# Side-chain edits in a minibinder against a rhodanese-like protein

A tryptophan, accompanied by a leucine and a methionine, marks a nonpolar patch on the target, a rhodanese-like protein from Pleurocapsales. Most of the remaining site is made of loops, which offer a 63-residue minibinder backbone groups as well as charged and hydrophobic side chains. All structures and binding outcomes described here are computed, not measured.

Target sequence: MSEPKAEAKPILEAKETLSETVPTPPKLTSISSAQALKERLDWGEPALTIIDARDRGAYLEERIMGAMLMSDVNNLSENRDIYVYGKSNEEAAEAANNLRQAGFENVSQLQGGLAGWKAIDGFTEGRAA

Starting binder sequence: SLAIAERLLRANLRHMLMGGGPSEEEGNKKYKKMFKKFSKQFPEVTEEIGEKIWQEVLEEYRQ

Predicted starting complex, target first:
């Protein structure tokens, strides 16, 4: 009890008696592992988006299944959870910072990018998949 | 926009099916629960649109 486990809206604390409303997920951290993302996707979480910050050629060749190319994405709600990856951890960090500066509230860098995702048998798509 | 919402729904459904491998009955239950929450954020995705996407994803999975 001494540790806050979430910074979620307190007015919803009383809803935990039934799972009709999905329990509030843990607060999204600024960096996430591929395993953490995979667990949320396997759960069927409807409120997250995967953004690929690489160039279009890399995106078309192979990407995390369902990823959207950053340049093609517009009109997303600023309160959605976003996972972003790039060709390197440095590119992903830059893209995450750009998204946060654009007003997105819940942005996480996916550590290890596509390669880390594939290492845990994450699903991919594209011409090479 | 509607196009982005449809892409998000389709992606989430694909991960759900491939990650869990549910029976068709279990998949339909999970779809209904997910869509109920999804449509709160994207009301432009009607039940008809959602069902069409769900059937397309199911057909892909059966292949």
């Amino acid at each position: 009890m001494s540790e806050p486990k979430a910074e979620a809206k307190p007015i919803l604390e009383a809803k935990e008696t039934l799972s009709e409303t999905v329990p509030t997920p843990p607060k999204l951290t600024s960096i996430s592992s591929a395993q953490a993302l995979k667990e949320r996707l396997d759960w069927g979480e409807p409120a997250l988006t995967i953004i690929d910050a690489r160039d279009r050629g890399a995106y078309l060749e192979e990407r995390i299944m369902g990823a959207m190319l950053m340049s093609d994405v517009n009109n997303l709600s600023e309160n959605r959870d976003i996972y972003v990856y790039g060709k390197s951890n440095e590119e992903a960090a830059e893209a995450a910072n750009n998204l946060r500066q654009a007003g997105f509230e819940n942005v996480s860098q996916l550590q290890g990018g596509l390669a880390g995702w594939k290492a845990i048998d994450g699903f991919t798509e594209g011409r090479a998949a | 926009s509607l196009a982005i919402a449809e892409r998000l729904l389709r992606a989430n459904l694909r991960h759900m099916l491939m990650g869990g491998g549910p029976s068709e009955e279990e998949g339909n239950k999970k779809y209904k629960k997910m869509f109920k929450k999804f449509s709160k954020q994207f009301p432009e995705v009607t039940e008809e649109i959602g069902e069409k996407i769900w059937q397309e994803v199911l057909e892909e999975y059966r292949q």

The binder's helix 1 faces target Trp117, Leu41, Met65 and Met68, while helix 2 passes target Gly44, Pro46 and Arg80. Each design is built on the parent, the best binder up to that point, and its edits are carried forward only if they bring a predicted improvement.

## 1. Arg7Lys and His15Met

Both edits fall in helix 1. Binder Arg7 hydrogen-bonds to target Tyr59 and rests on Met68, while binder His15 lies against target Leu41, Met65 and Trp117 and hydrogen-bonds to the Met65 backbone. In comparison to the parent, the binder carrying Arg7Lys and His15Met shows a large loss of predicted affinity.

The model cannot place this design reliably. Methionine lacks histidine's polar ring and lysine lacks arginine's guanidinium group, so either edit could cost a hydrogen bond.

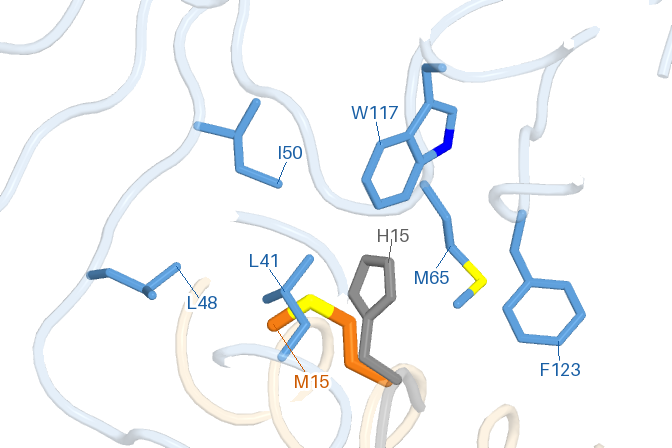
His15Met overlaid on the parent's pose, with the old side chain in gray, the new one in orange and target residues, including Leu41, Met65 and Trp117, in blue. The close-ups each come from a single predicted structure, whose polar contacts are dashed; the discussion ignores those that don't recur across predictions.

## 2. Gln41Lys

Binder Gln41, in helix 2, hydrogen-bonds to target Arg80. Engineered into the parent, the Gln41Lys edit is predicted to loosen binding.

No dependable pose emerges, but exchanging a hydrogen-bond acceptor for a positive charge beside an arginine probably introduces repulsion.

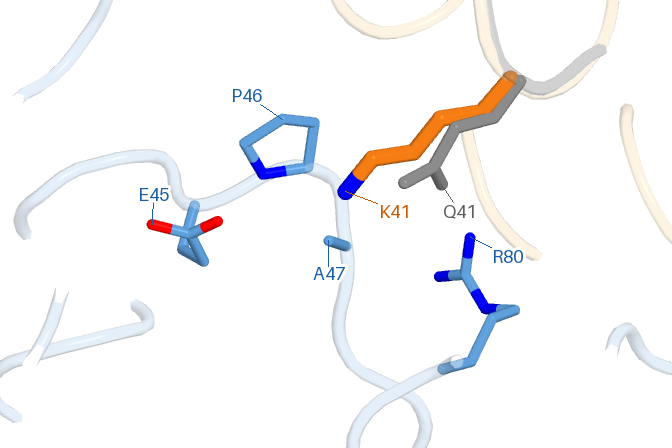
Gln41Lys overlaid on the parent's pose, with target Glu45, Pro46, Ala47 and Arg80.

## 3. Asn12Asp

Binder Asn12, in helix 1, only grazes target Leu41, Glu45, Pro46 and Leu48. In the Asn12Asp variant, the binder's modelled hold on the target is weaker.

The new contacts are uncertain. Because the two side chains are nearly equal in size, charge is the likely cause: a carboxylate is poorly suited to nonpolar neighbours and a nearby glutamate.

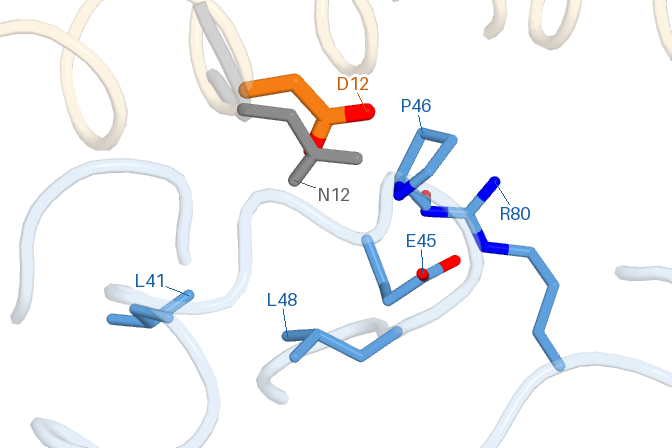
Asn12Asp with target Leu41, Glu45, Pro46, Leu48 and Arg80.

## 4. Arg7Trp and Ala11Thr

Binder Arg7 contacts target Tyr59 and Met68, and one helical turn away binder Ala11 sits against target Gly66. Assessed with Arg7Trp and Ala11Thr, the binder is predicted to underperform the parent.

Its placement is unresolved. Tryptophan may fail to reproduce the arginine's hydrogen bond, or the branched threonine may crowd the close approach to the target's glycine.

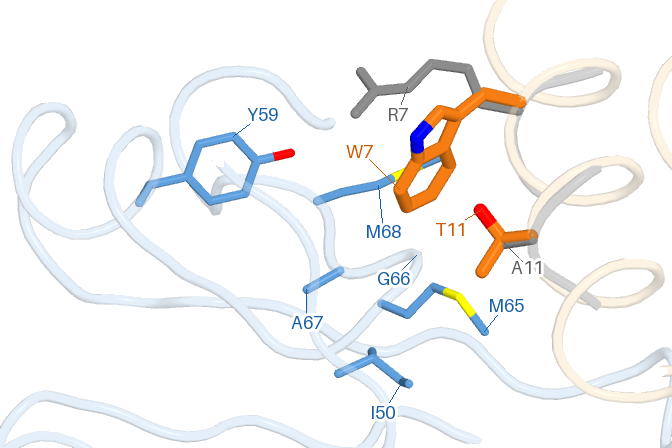
Arg7Trp and Ala11Thr overlaid on the parent's pose, near target Tyr59, Gly66 and Met68.

## 5. Met34Phe and Phe42His

Binder Met34, in helix 2, covers target Gly44 and Pro46, and binder Phe42, in the following loop, leans on target Arg80. Compared with the parent, the binder carrying Met34Phe and Phe42His shows a loss of computed affinity.

The model settles on no clear arrangement. A rigid ring may follow the target loop less well than methionine does, and histidine offers the arginine a smaller face than phenylalanine, but the two effects cannot be separated.

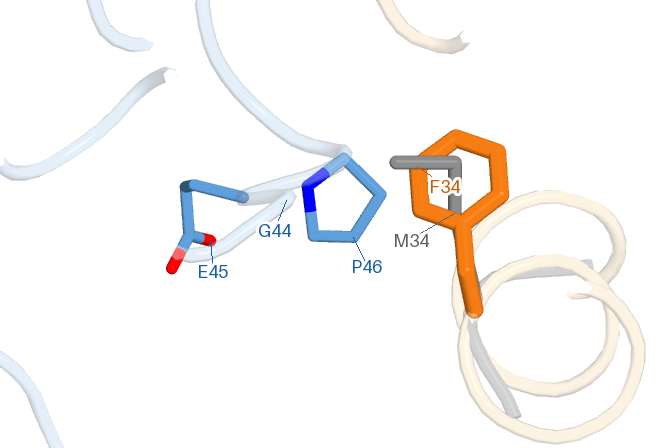
Met34Phe overlaid on the parent's pose, with target Gly44, Glu45 and Pro46.

## 6. Arg14Ile, Gly19Lys, Met34Ser and Gln41Tyr

In helix 1, binder Arg14 lies on target Met65 and forms a salt bridge with Glu125, while binder Gly19 skims target Asp42 and Phe123. In helix 2, binder Met34 meets target Gly44 and Pro46, and binder Gln41 bonds to target Arg80. Engineered into the parent, these four edits greatly loosen predicted binding.

No trustworthy pose is available. Isoleucine cannot form the salt bridge and serine gives up nonpolar surface, although any of the four edits may contribute.

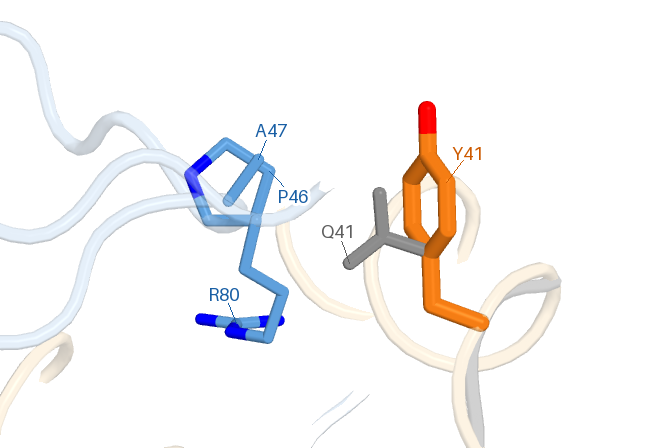
Gln41Tyr overlaid on the parent's pose, with target Pro46, Ala47 and Arg80.

## 7. Ile4Phe, Leu8Tyr, His15Met and Lys36Asn

Binder Ile4 and Leu8, in helix 1, both touch target Met68, and the leucine also reaches target Thr49. Binder His15 occupies the patch at target Trp117, whereas binder Lys36, in helix 2, has no persistent contact. In the variant with all four edits, the binder's predicted hold is much weaker.

The bound geometry is indeterminate. His15Met is shared with design 1, which makes it a suspect, but two added aromatic rings could also crowd target Met68.

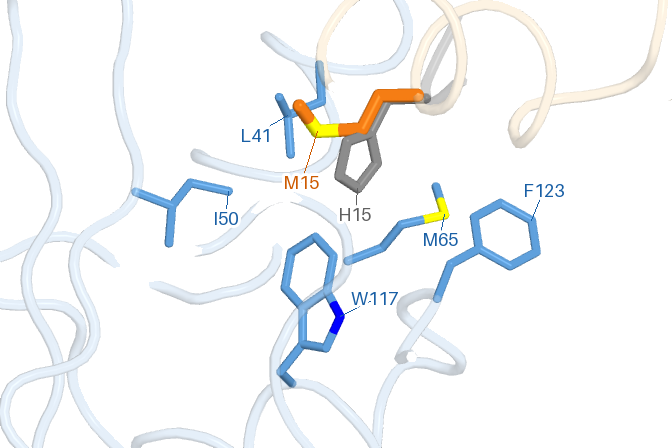
His15Met overlaid on the parent's pose, near target Leu41, Met65 and Trp117.

## 8. Gly19Tyr

Binder Gly19, near the end of helix 1, makes only glancing contact with target Asp42 and Phe123. Assessed with Gly19Tyr, the binder is predicted to underperform the parent by a wide margin.

The model gives no firm placement. There may be too little room for a side chain, or the helix end may need a backbone conformation that favors glycine. Gly19Lys may likewise have contributed to the loss in design 6.

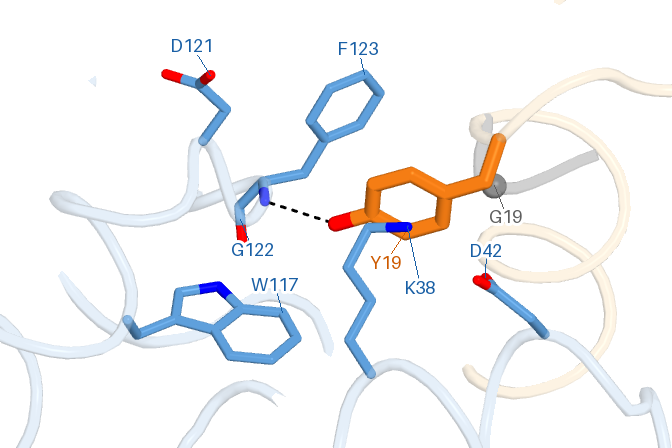
Gly19Tyr near target Lys38, Asp42, Trp117 and Phe123.

## 9. His15Asn and Lys37Ala

Binder His15 combines packing against target Leu41, Met65 and Trp117 with a backbone hydrogen bond, and binder Lys37, in helix 2, rests on target Pro46. Relative to the parent, the binder carrying His15Asn and Lys37Ala shows a loss of predicted affinity.

Its contacts cannot be assigned with confidence. Asparagine can still hydrogen-bond but probably covers less of the patch than a ring does, and alanine may also give up some packing.

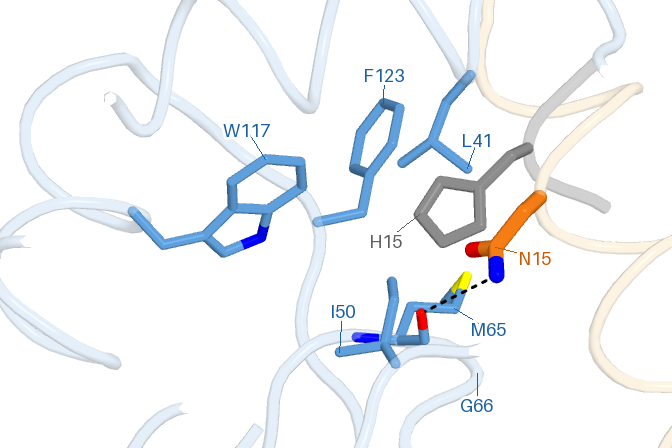
His15Asn near target Leu41, Met65, Gly66 and Trp117.

## 10. Lys30Arg

Binder Lys30, in helix 2, brushes target Asp42. Engineered into the parent, which is still the starting binder, Lys30Arg tightens predicted binding and is carried forward.

Binder Arg30 lightly touches both target Asp42 and Trp43, while the contact of binder Ala11 with target Gly66 is lost. A flat, cationic guanidinium group plausibly suits an acid beside an aromatic ring, though such faint contacts explain the gain only in part.

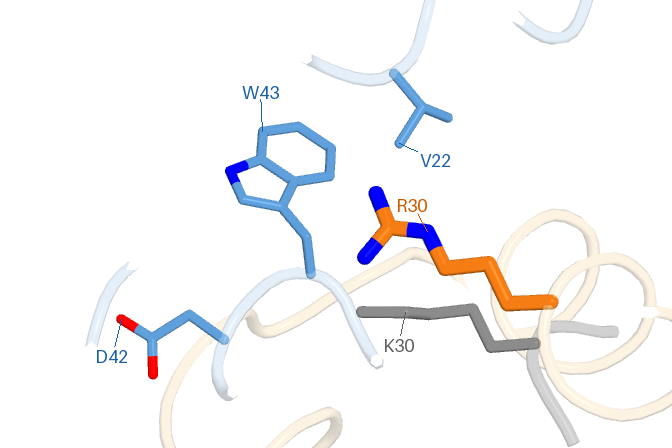
Lys30Arg with target Val22, Asp42 and Trp43.

## 11. Asn12Gln, Met18Phe, Met34Leu and Gln41Glu

Binder Asn12 loosely approaches target Glu45, Pro46 and their neighbours, and binder Met18, also in helix 1, lies on target Met65 and Phe123. Binder Met34 covers target Gly44 and Pro46, and binder Gln41 now hydrogen-bonds to target Asn79 and Arg80. In the variant with all four edits, the binder's computed hold is stronger, and this design becomes the parent.

Binder Gln12 hydrogen-bonds to the backbone of target Glu45 and rests on Pro46, and binder Glu41 forms a salt bridge with target Arg80. Binder Phe18 retains only target Phe123, binder Leu34 just reaches target Gly44, and binder Ala11 regains target Gly66. The longer amide and the complementary charge are plausible sources of the gain, but neither is isolated here.

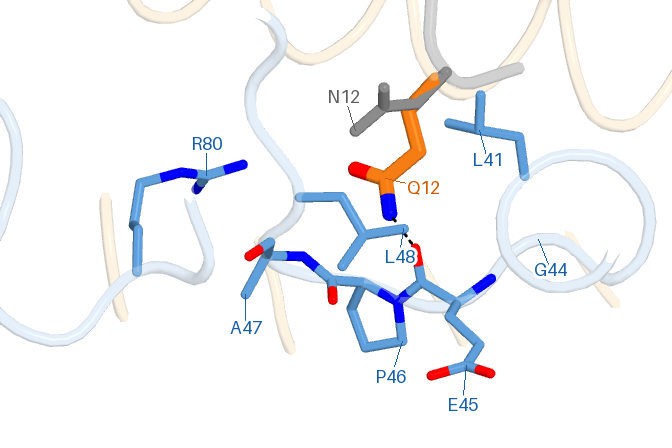
Asn12Gln near target Glu45, Pro46, Ala47 and Arg80.

## 12. Glu6Lys and Gly21Lys

Neither binder Glu6, in helix 1, nor binder Gly21, in the loop after it, touches the target consistently. Assessed with Glu6Lys and Gly21Lys, the binder is predicted to outperform the parent, and both edits are kept.

Neither lysine makes a lasting contact, so the interface does not explain the result. Longer-range attraction to acidic target residues is one possibility, and an effect on the binder's own fold is another.

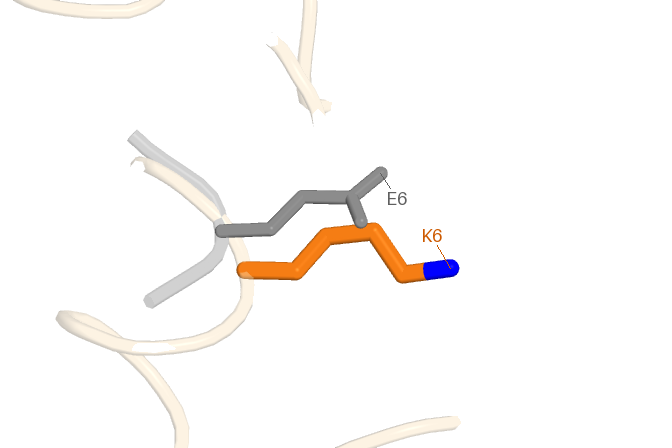
Glu6Lys, with no target residue close enough to be drawn.

## 13. Lys37Ala

Binder Lys37 lies against target Pro46. In comparison to the parent, the binder carrying Lys37Ala shows essentially no change in predicted affinity, and the lysine stays.

Alanine still reaches target Pro46, although binder Leu34 loses its contact with that proline. The lysine's charged tip thus appears dispensable, which points to His15Asn as the likelier cause of the loss in design 9, albeit in a different parent.

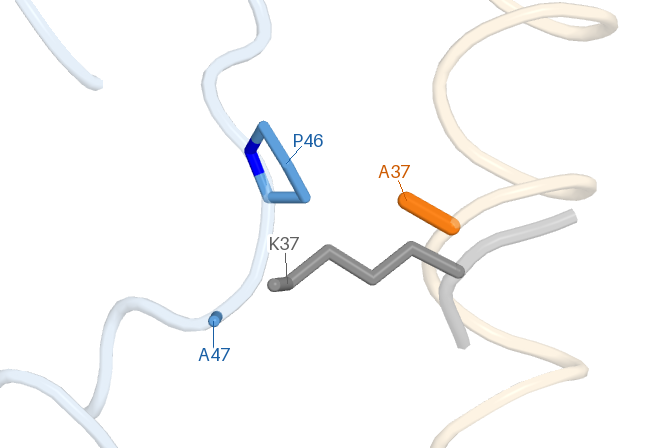
Lys37Ala with target Pro46 and Ala47.

## 14. Phe38Leu

Binder Phe38, in helix 2, has no regular partner on the target. Engineered into the parent, Phe38Leu is predicted to tighten binding and is retained.

Binder Leu38 makes only marginal contact with target Arg80, too little to account for the gain. The smaller side chain may let the binder's helices settle more favorably.

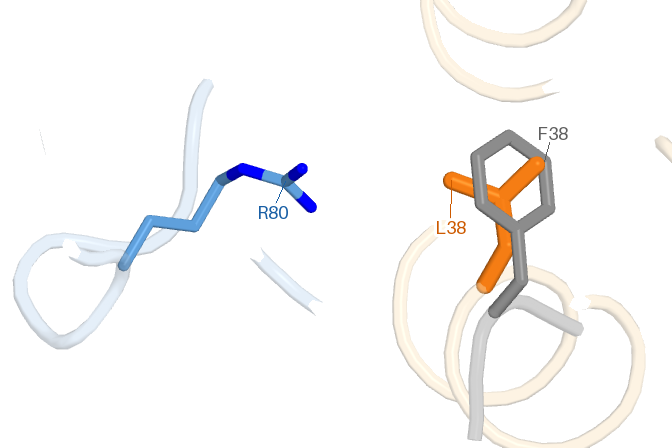
Phe38Leu with target Arg80.

## 15. Gly19Asn

Binder Gly19 still only skims target Asp42 and Phe123. In the Gly19Asn variant, the binder's modelled hold is far weaker.

Binder Asn19 packs against target Phe123, but binder Gln12 loses a hydrogen bond that it makes in the parent to the backbone of target Ala47. Taken with Gly19Tyr, this suggests that even a modest side chain here shifts helix 1, so that an added contact comes at a greater cost elsewhere.

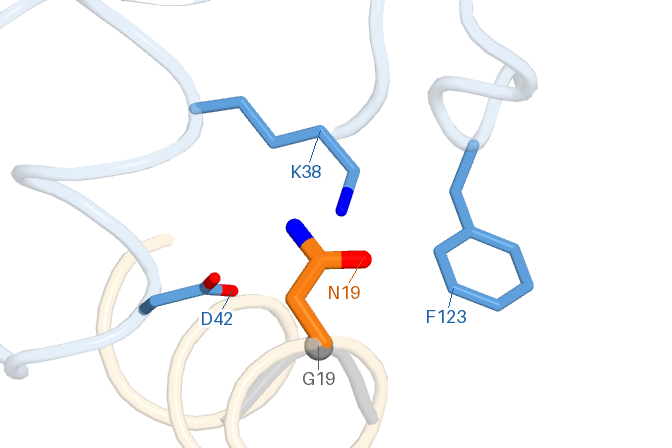
Gly19Asn with target Lys38, Asp42 and Phe123.

## 16. Gly19Asn and Leu34Phe

In the parent, binder Gly19 borders target Asp42 and Phe123, and binder Leu34 covers target Gly44 and Pro46. Assessed with Gly19Asn and Leu34Phe, the binder is predicted to fall far short of the parent.

Binder Phe34 keeps the leucine's contacts, binder Asn19 meets target Phe123, and binder Leu8 gains target Thr49. However, binder Gln12, His15 and Met16 lose target Ala47, Trp117 and Gly44, respectively. Gly19Asn alone suffices for a large predicted loss, and Leu34Phe does not rescue it.

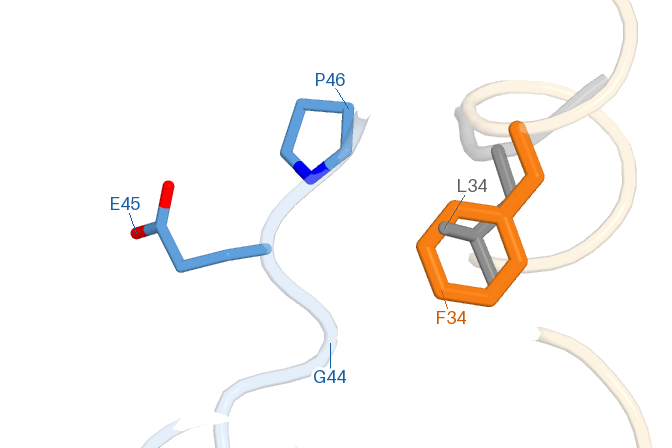
Leu34Phe with target Gly44, Glu45 and Pro46.

## 17. Glu41Asn

Binder Glu41 lies against target Ser77 and Arg80, hydrogen-bonding to the serine's backbone and forming a salt bridge with the arginine. Compared with the parent, the binder carrying Glu41Asn shows a loss of predicted affinity.

Of these interactions, binder Asn41 keeps only the packing on target Ser77. Binder Gln12 also loses target Pro46 and Ala47, binder Arg30 loses a hydrogen bond to the backbone of target Asp42, and binder Arg7 comes close to the like charge of target Arg63. Together with Gln41Lys, this suggests that the position benefits from glutamate's negative charge and reach.

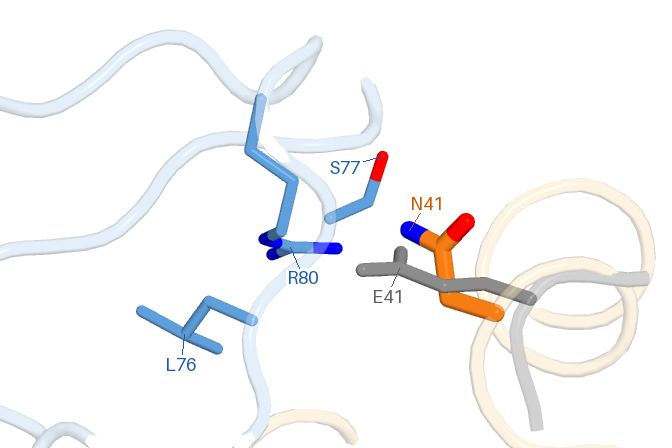
Glu41Asn with target Leu76, Ser77 and Arg80.

## The final binder and the target's preferences

Design 14 is the best overall and is predicted to bind far better than the starting binder. It carries Glu6Lys, Asn12Gln, Met18Phe, Gly21Lys, Lys30Arg, Met34Leu, Phe38Leu and Gln41Glu, and its interface is modelled with confidence.

Final binder sequence: SLAIAKRLLRAQLRHMLFGGKPSEEEGNKRYKKLFKKLSKEFPEVTEEIGEKIWQEVLEEYRQ

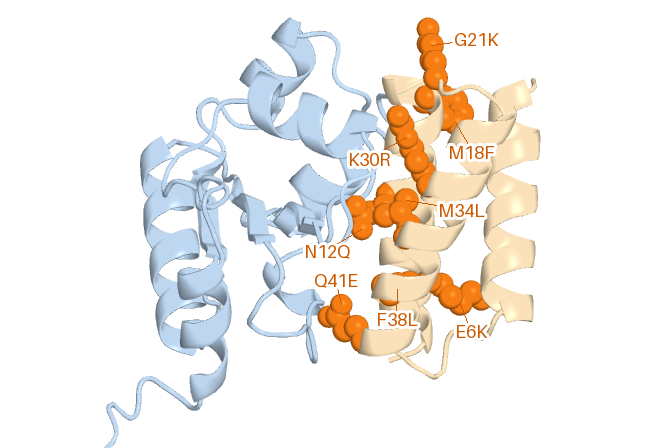
The final complex, with the target in pale blue, the binder in pale orange and the side chains that differ from the start as orange spheres.

In helix 1, the predictions favor keeping binder His15, whose polar ring both covers the patch at target Trp117 and bonds to the Met65 backbone. They also favor binder Arg7 and Arg14 facing target Tyr59 and Glu125, and a long neutral amide at position 12 to reach the backbone of target Glu45 and Ala47. Binder Ile4 and Leu8 supply nonpolar cover for target Met68, as binder Ala11, Met16 and Phe18 do for target Gly66, Gly44 and Phe123, respectively. Most of these preferences rest on contacts and grouped edits.

In helix 2, the predictions favor arginine at position 30 beside target Asp42 and Trp43, leucine at 38, and glutamate at 41 against target Arg80. Binder Leu34 covers target Gly44 and Pro46, and position 37 accepts lysine or alanine. Away from the interface, lysines at binder positions 6 and 21 are favored as a pair.

The predictions disfavor aspartate at binder position 12 and lysine or asparagine at 41. Among single edits, they argue most strongly against replacing binder Gly19, even though it scarcely touches the target.